# A nanobody against the small subunit of assimilatory nitrite reductase

The starting design is a 119-residue nanobody (VHH), modelled with its CDR loops and part of its framework against the small subunit of assimilatory nitrite reductase [NAD(P)H] from Paenibacillaceae. Every structure and effect described here is computed, and none comes from a binding measurement.

Target sequence: MLHPVAEQLVCFYEIGNIDDFPKKVGRVVCVEETEVALFRLDDDQFYAVANRNPHPRGGTLVDGIVSDLFLYDPLYDWKISLVDGTVQAPDRGQVEVYPVVVEGKTVKLGLPACDNFLS

Starting design: QVQLQESGGGLVQAGGSLRLSCAASGIIISDHYAAWYRQTPGKQRERIAIILISGKTKYVDSVKGRFTISRDDAKNTMYLQMNSLIPEDTAVYYCNLFRFIGNLVEEFWGRGTQVTVSS

The predicted pose of the binder on its target:
Amino acid sequence: MLHPVAEQLVCFYEIGNIDDFPKKVGRVVCVEETEVALFRLDDDQFYAVANRNPHPRGGTLVDGIVSDLFLYDPLYDWKISLVDGTVQAPDRGQVEVYPVVVEGKTVKLGLPACDNFLS
Amino acid sequence: QVQLQESGGGLVQAGGSLRLSCAASGIIISDHYAAWYRQTPGKQRERIAIILISGKTKYVDSVKGRFTISRDDAKNTMYLQMNSLIPEDTAVYYCNLFRFIGNLVEEFWGRGTQVTVSS
């Protein structure tokens, strides 16, 4: 079932000000040992994916090219949806996606495990 | 059709162990966050363990050191190993899969399995 993000599923972490993030240029953000590739498409339109290339040869995603809500990875030209993390045909794969919220000028990243969870 | 089926619950004496299983069909566990929840009558369901898409595991304090979440990607099955059980662990245990789609959550639940710990 598809539903809005609830506080009990996700903790939001302040990661910066919108002015810190240039449009269409990926930025690495690290929160609780999670390395995230963050992309700003418009003033408050942000998308976040794990900074781990789903390709078998690995790599990162942050240096990829963004066009029309898709990320083209920097090494293999795989096309990845920024919305749901799916690798587009003819390739196959999945990248972890994180919710991003902008409140005023503050950018917040949602992670599925809060500070009260311990590894 | 997505289906999650828990098994392995039952009656056990305090200090004992149980292993819960969650078999998935119509969905790939490793493409999702996978979690175990538990619920006692009259209380809200609580998330007690989670395995991230990356494979990293996290636990609430009350179960850390006693419970271990794991998954077997080849069998498309998630597990909860429960050791050193105490009567307070008595609950219905649910498996849960979820992922983010933008700021929305796609979420699936099993029907639950009863665990009863006697003194």
């Amino acid at each position: 079932m598809l539903h809005p993000v609830a506080e009990q599923l996700v903790c939001f972490y302040e990661i910066g000000n919108i002015d810190d993030f240039p449009k269409k240029v990926g930025r690495v953000v690290c929160v609780e040992e999670t390395e995230v590739a963050l992309f700003r498409l418009d003033d408050d339109q942000f998308y976040a994916v794990a900074n781990r290339n789903p390709h078998p040869r690995g790599g990162t995603l942050v240096d990829g090219i963004v066009s029309d809500l898709f990320l083209y990875d920097p090494l293999y030209d795989w096309k990845i949806s920024l919305v749901d993390g799916t690798v587009q045909a003819p390739d196959r794969g999945q990248v972890e996606v994180y919710p991003v919220v902008v409140e005023g000028k503050t950018v917040k990243l949602g992670l599925p495990a809060c500070d009260n969870f311990l590894s | 059709q997505v289906q999650l089926q828990e098994s392995g619950g039952g009656l056990v004496q305090a200090g004992g162990s149980l292993r819960l299983s969650c078999a998935a069909s119509g969905i790939i566990i490793s493409d999702h966050y996978a979690a175990w929840y538990r619920q006692t009558p009259g209380k809200q369901r609580e998330r007690i363990a989670i395995i991230l898409i990356s494979g990293k595991t996290k636990y609430v304090d009350s179960v850390k050191g006693r419970f271990t979440i794991s998954r077997d990607d080849a069998k498309n099955t998630m597990y909860l190993q429960m050791n050193s059980l105490i009567p307070e662990d008595t609950a219905v245990y649910y498996c849960n899969l979820f992922r983010f789609i933008g700021n929305l959550v796609e979420e699936f639940w099993g029907r639950g399995t009863q665990v009863t710990v006697s003194s």

Numbering runs sequentially along each chain and follows no antibody scheme. The binder's CDR3 lies along the target's N-terminus, making backbone hydrogen bonds to target M1, H3 and V5. Binder Y33, F98 and F100 gather around target P112, while CDR2 and nearby framework residues meet the target's tail at F117 and L118. Binder K56 and K58 form salt bridges with target E33 and E32, respectively.

Each mutant is made from and compared with the reference, the best design so far, which at first is the starting design.

## CDR2 and CDR3 around the target's C-terminal segment

The CDR2 swap Y59→F leaves predicted binding about the same and is not kept. Binder position 59 holds target L118 through a hydrogen bond between backbones, which needs no side-chain hydroxyl and persists with phenylalanine.

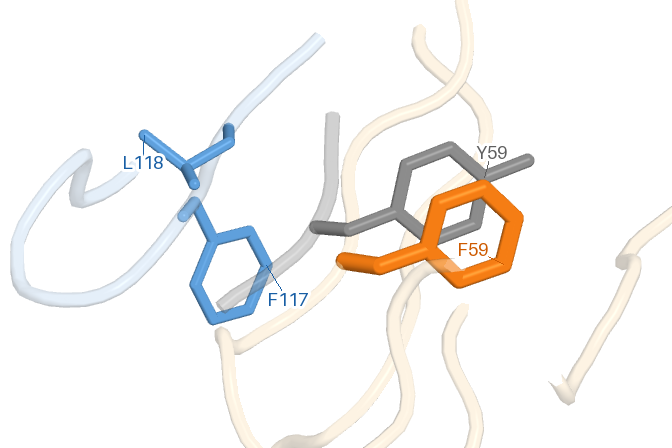
Y59→F beside target F117 and L118, with the old side chain in gray, the new one in orange and target residues in blue. Here and below, any dashes link polar atoms that lie close in one sampled model; the text counts only contacts that most of the models share.

In CDR3, F100→V makes little predicted difference, so the reference stands. The ring touches target V5, V10, V97, P99 and P112, whereas valine reaches only V97 and P99. Contacts elsewhere also shift, but a smaller hydrophobic group appears sufficient for this nonpolar patch.

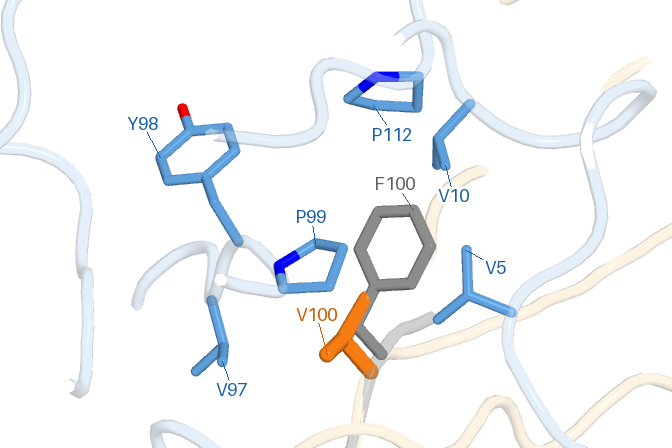
F100→V among target V5, V10, V97, Y98, P99 and P112.

F98→R, also in CDR3, is predicted to diminish binding and is dropped. Phenylalanine rests against target P112, while arginine leaves it and only grazes target L9. Aromatic faces pair well with proline rings, and a flexible, charged side chain is probably a poor substitute.

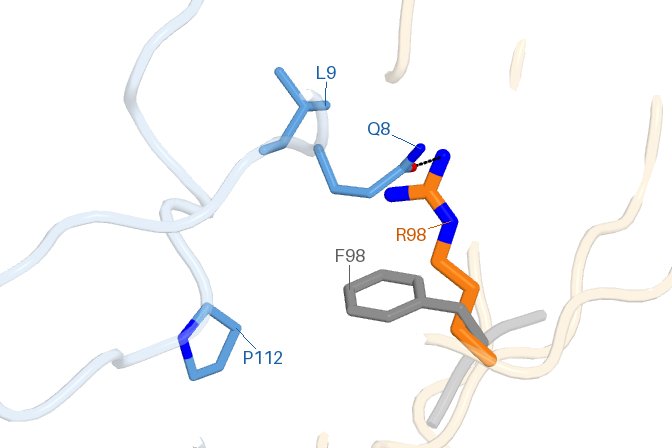
F98→R near target Q8, L9 and P112.

With T57→I in CDR2, the predicted stability of the complex hardly moves, and threonine stays. It only brushes target L118 and S119, and isoleucine finds no lasting partner, so the added hydrophobic surface seems to go unused.

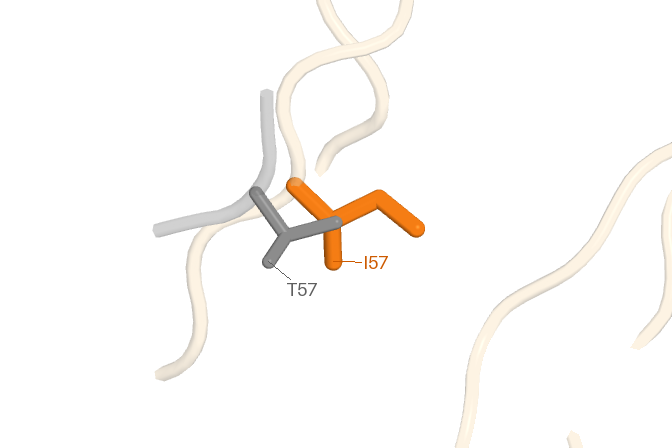
T57→I, with no target residue close enough to be drawn.

The neighbouring swap K58→H gives a comparable predicted binder and is not adopted. Lysine forms a salt bridge with target E32 and lies against F117 and L118, whereas the shorter histidine touches target A113 instead. The backbone bond from binder Y59 to target L118 also disappears. The contacts do not explain why these losses cost so little.

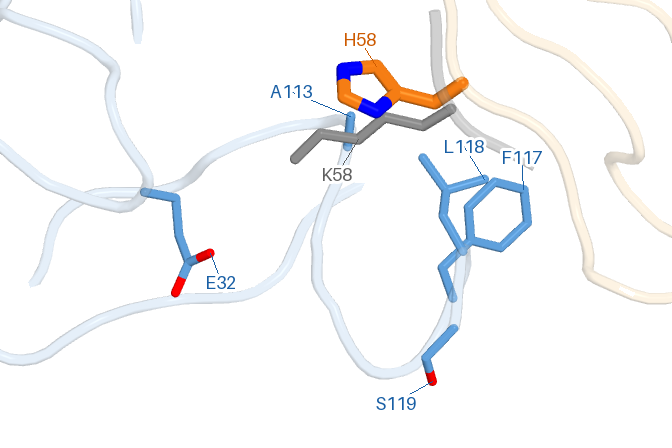
K58→H with target E32, A113, F117, L118 and S119.

K56→Y in CDR2 has no clear effect on predicted binding, and lysine remains. The salt bridge to target E33 gives way to a hydrogen bond and close contact with target S119, which may be a roughly even trade.

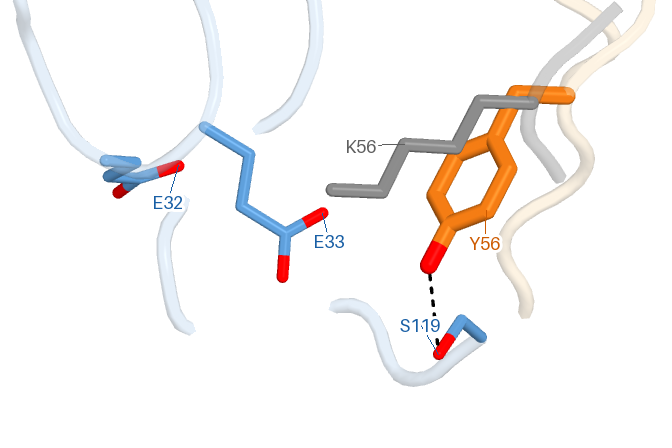
K56→Y near target E32, E33 and S119.

## CDR1 and CDR2, from target E96 to the tail

L52→Y in CDR2 is predicted to boost binding, and this mutant becomes the reference. Leucine scarcely reaches target P112, but tyrosine lies against both P112 and E96. Binder I53 gains contact with target Q94 and a backbone hydrogen bond to E96, and binder D31 gains a salt bridge to target R92, although binder Y33 loses its hydrogen bond to E96. The longer aromatic side chain plausibly fills space that leucine leaves open.

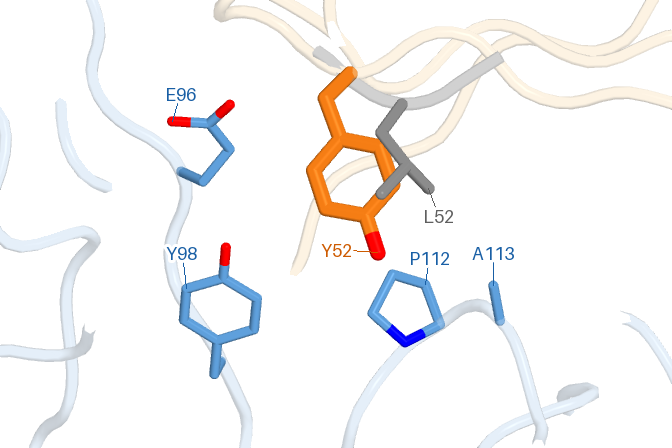
L52→Y beside target E96, Y98, P112 and A113.

On the Y52 background, Y59→F is predicted to be neutral and is set aside. Here the tyrosine only skims target F117 and L118. Phenylalanine restores the backbone bond to L118, and binder D61 and K64 also meet that residue, yet this closer hold on the tail brings no evident benefit.

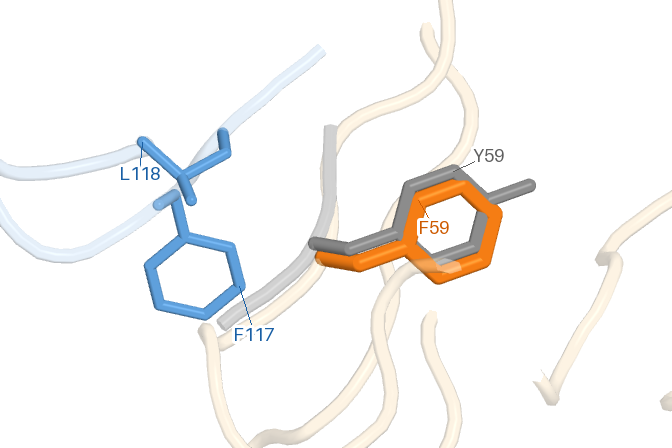
Y59→F next to target F117 and L118.

The CDR1 swap Y33→S yields about as good a predicted binder as the reference, which is retained. Tyrosine contacts target E96 and P112 and hydrogen-bonds to the backbone of V97, while serine barely reaches E96. Binder R99 also exchanges a salt bridge with target D84 for a hydrogen bond to target Q94. Taken together, the tyrosine's contacts seem to offer little net advantage.

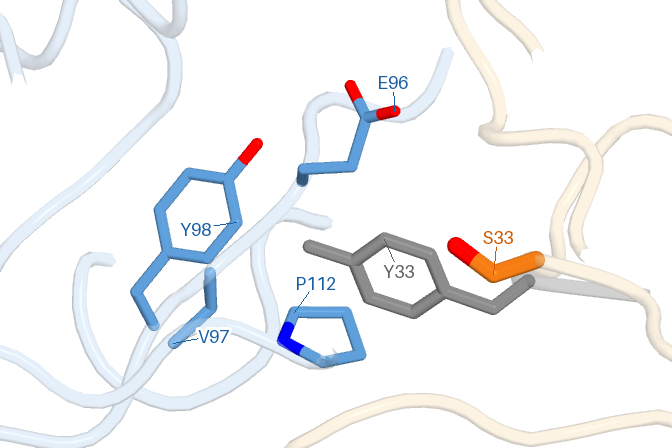
Y33→S facing target E96, V97, Y98 and P112.

## The CDR3 tip

G102→H neither stabilizes nor destabilizes the predicted complex appreciably, so glycine stays. The backbone hydrogen bond to target V83 survives, and histidine adds contact with target Y47, but binder N103 loses its backbone bond to target V5. The tip apparently has room for a ring, with gains and losses that may cancel.

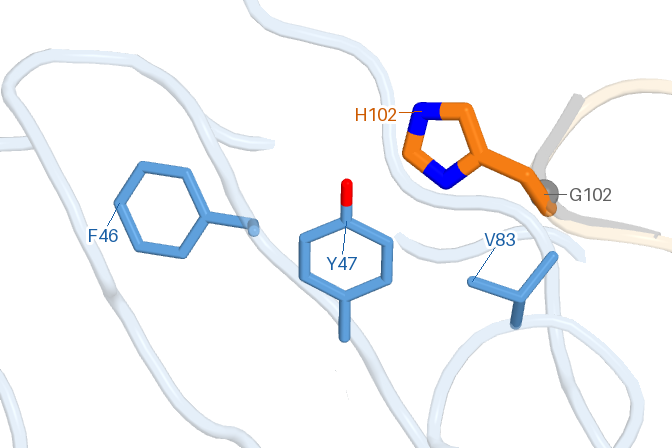
G102→H near target F46, Y47 and V83.

The adjacent swap I101→L makes a poorer predicted binder and is discarded. Both isomers sit against target D84, so the contacts do not account for the decline. Isoleucine branches closer to the backbone, which might help shape the loop.

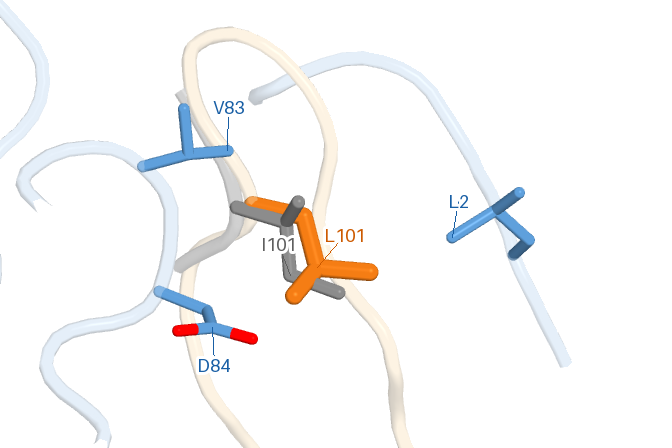
I101→L with target L2, V83 and D84.

## Target P112 and the surrounding rim

In CDR1, Y33→R is predicted to destabilize the complex severely, and the reference is unchanged. Arginine still touches target E96 and P112, adding a salt bridge to E96 but giving up the bond to the V97 backbone. Meanwhile binder R47 loses target L9 and its hydrogen bond to the P112 backbone, and binder I50 loses target F117. Since serine is tolerated here, the likelier problem is a long, charged side chain disturbing its neighbours, rather than the missing ring.

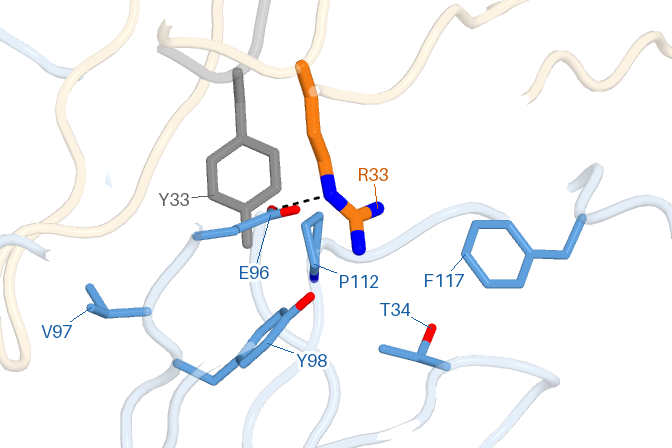
Y33→R among target T34, E96, V97, Y98, P112 and F117.

The CDR3 mutant F98→N is a far poorer predicted binder and is rejected. Asparagine loses target P112 and makes only glancing contact with target Q8. Binder R47 loses its bond to the P112 backbone, though binder Y52 gains one. As with arginine at position 98, a polar side chain seems unable to replace the ring against the proline.

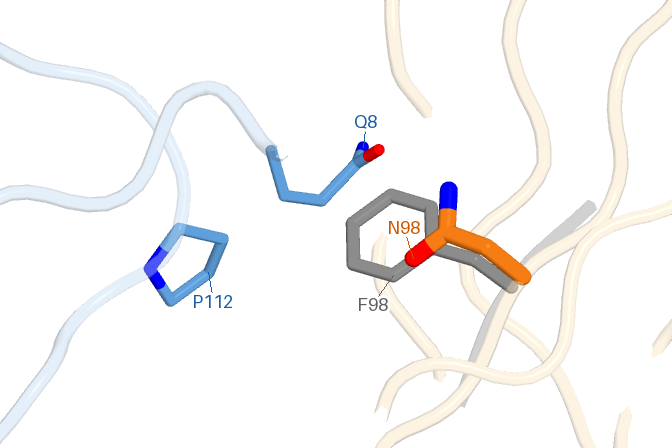
F98→N beside target Q8 and P112.

Further along CDR3, N103→L is predicted to stabilize the complex and joins Y52 in the reference. The backbone bond to target V5 remains. Asparagine's hydrogen bond to the backbone of target V100 is replaced by nonpolar contact with target V5, P99 and V101. Leucine suits that surface chemically, though the gain could also come from removing asparagine.

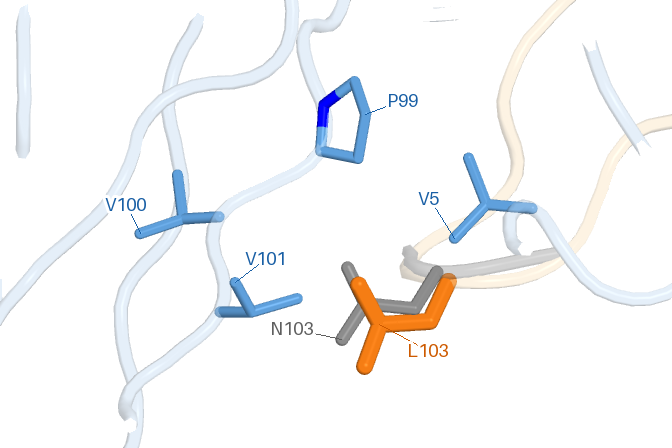
N103→L with target V5, P99, V100 and V101.

Predicted binding holds steady with K56→L in CDR2, which is not carried forward. In this reference the lysine only hovers near target E32, E33 and T34, and leucine just brushes target S119. With tyrosine also tolerated, this looks like a permissive edge position.

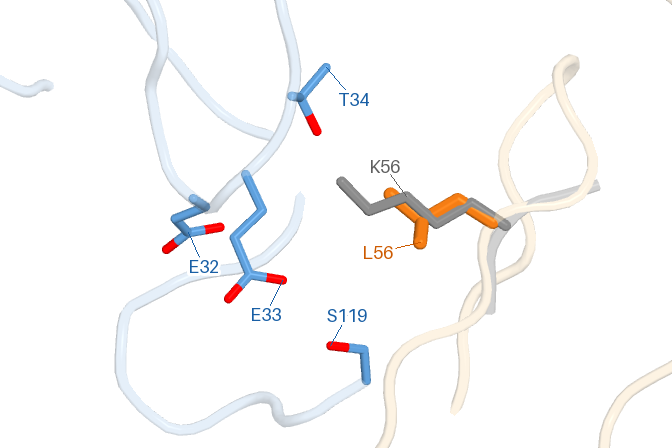
K56→L near target E32, E33, T34 and S119.

L103→E in CDR3 is about level with the reference in predicted binding, so leucine is kept. Glutamate preserves the backbone bond to target V5 but loses the nonpolar contacts with V5, P99 and V101. Those contacts alone therefore cannot explain leucine's advantage over asparagine. Perhaps asparagine's particular geometry suits this loop less well than either replacement.

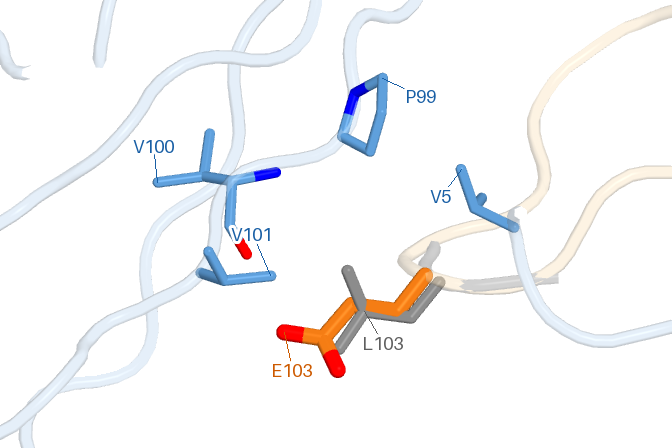
L103→E beside target V5, P99, V100 and V101.

Repeated with L103 in place, F98→N is predicted to diminish binding sharply, and phenylalanine stays. Contact with target P112 is lost, and asparagine has no stable partner on the target. The hydrogen bond from binder R47 moves from the backbone of target P112 to that of A113, and binder Y33 loses its bond to target V97. The ring may help position its neighbours as well as cover the proline.

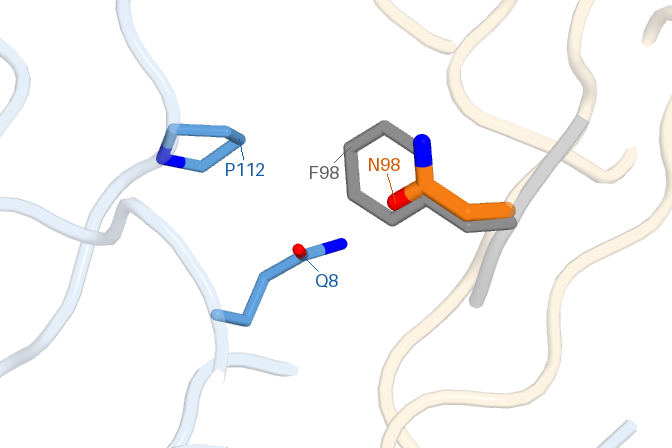
F98→N near target Q8 and P112.

Y33→F in CDR1 produces a better predicted binder, which becomes the reference. The ring keeps target E96 and P112, gives up the hydrogen bond to the V97 backbone and gains target Y98, which binder Y52 now touches too. Burying a hydroxyl costs its bonds to water, so a plain ring may fit this site more cheaply. On that reading, serine sheds both the cost and the useful ring, while arginine brings a charge that is harder still to accommodate.

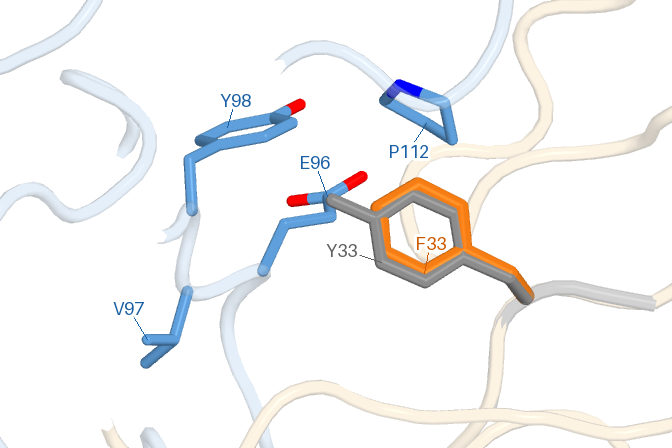
Y33→F facing target E96, V97, Y98 and P112.

## The whole interface

The best design overall carries Y33→F/L52→Y/N103→L. It is a far better predicted binder than the starting design, and its interface is modelled with confidence.

Final design: QVQLQESGGGLVQAGGSLRLSCAASGIIISDHFAAWYRQTPGKQRERIAIIYISGKTKYVDSVKGRFTISRDDAKNTMYLQMNSLIPEDTAVYYCNLFRFIGLLVEEFWGRGTQVTVSS

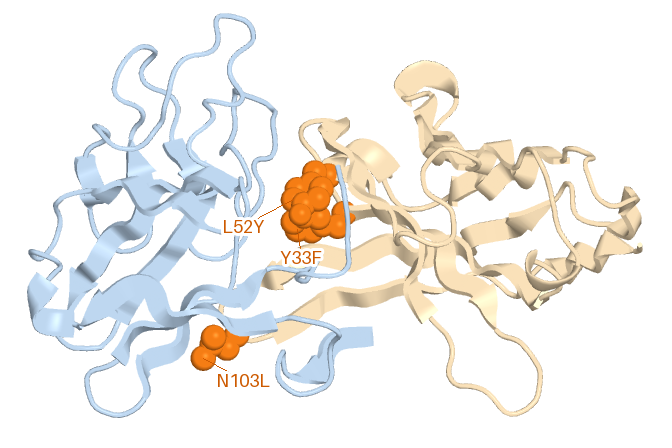
The whole final complex, with the target in pale blue, the binder in pale orange and side chains that differ from the start as orange spheres.

The predictions favor aromatic side chains over the target surface formed by E96, Y98 and P112: phenylalanine at binder positions 33 and 98, and tyrosine at 52. In CDR3 they favor isoleucine at 101 and leucine at 103, with glutamate doing about as well at the latter. Binder position 100 accepts either phenylalanine or valine against its hydrophobic patch.

Around this core, the modelled CDR3 backbone pairs with target M1, H3, V5 and V83, while CDR2 and the framework cover target F117 and L118. Binder positions 56 to 59 and 102 tolerate the swaps tried without a predicted gain.

The predictions argue against arginine or asparagine at binder position 98, leucine at 101 and arginine at 33, even though that last residue forms a salt bridge. Near target P112, they favor well-fitted rings over added charge.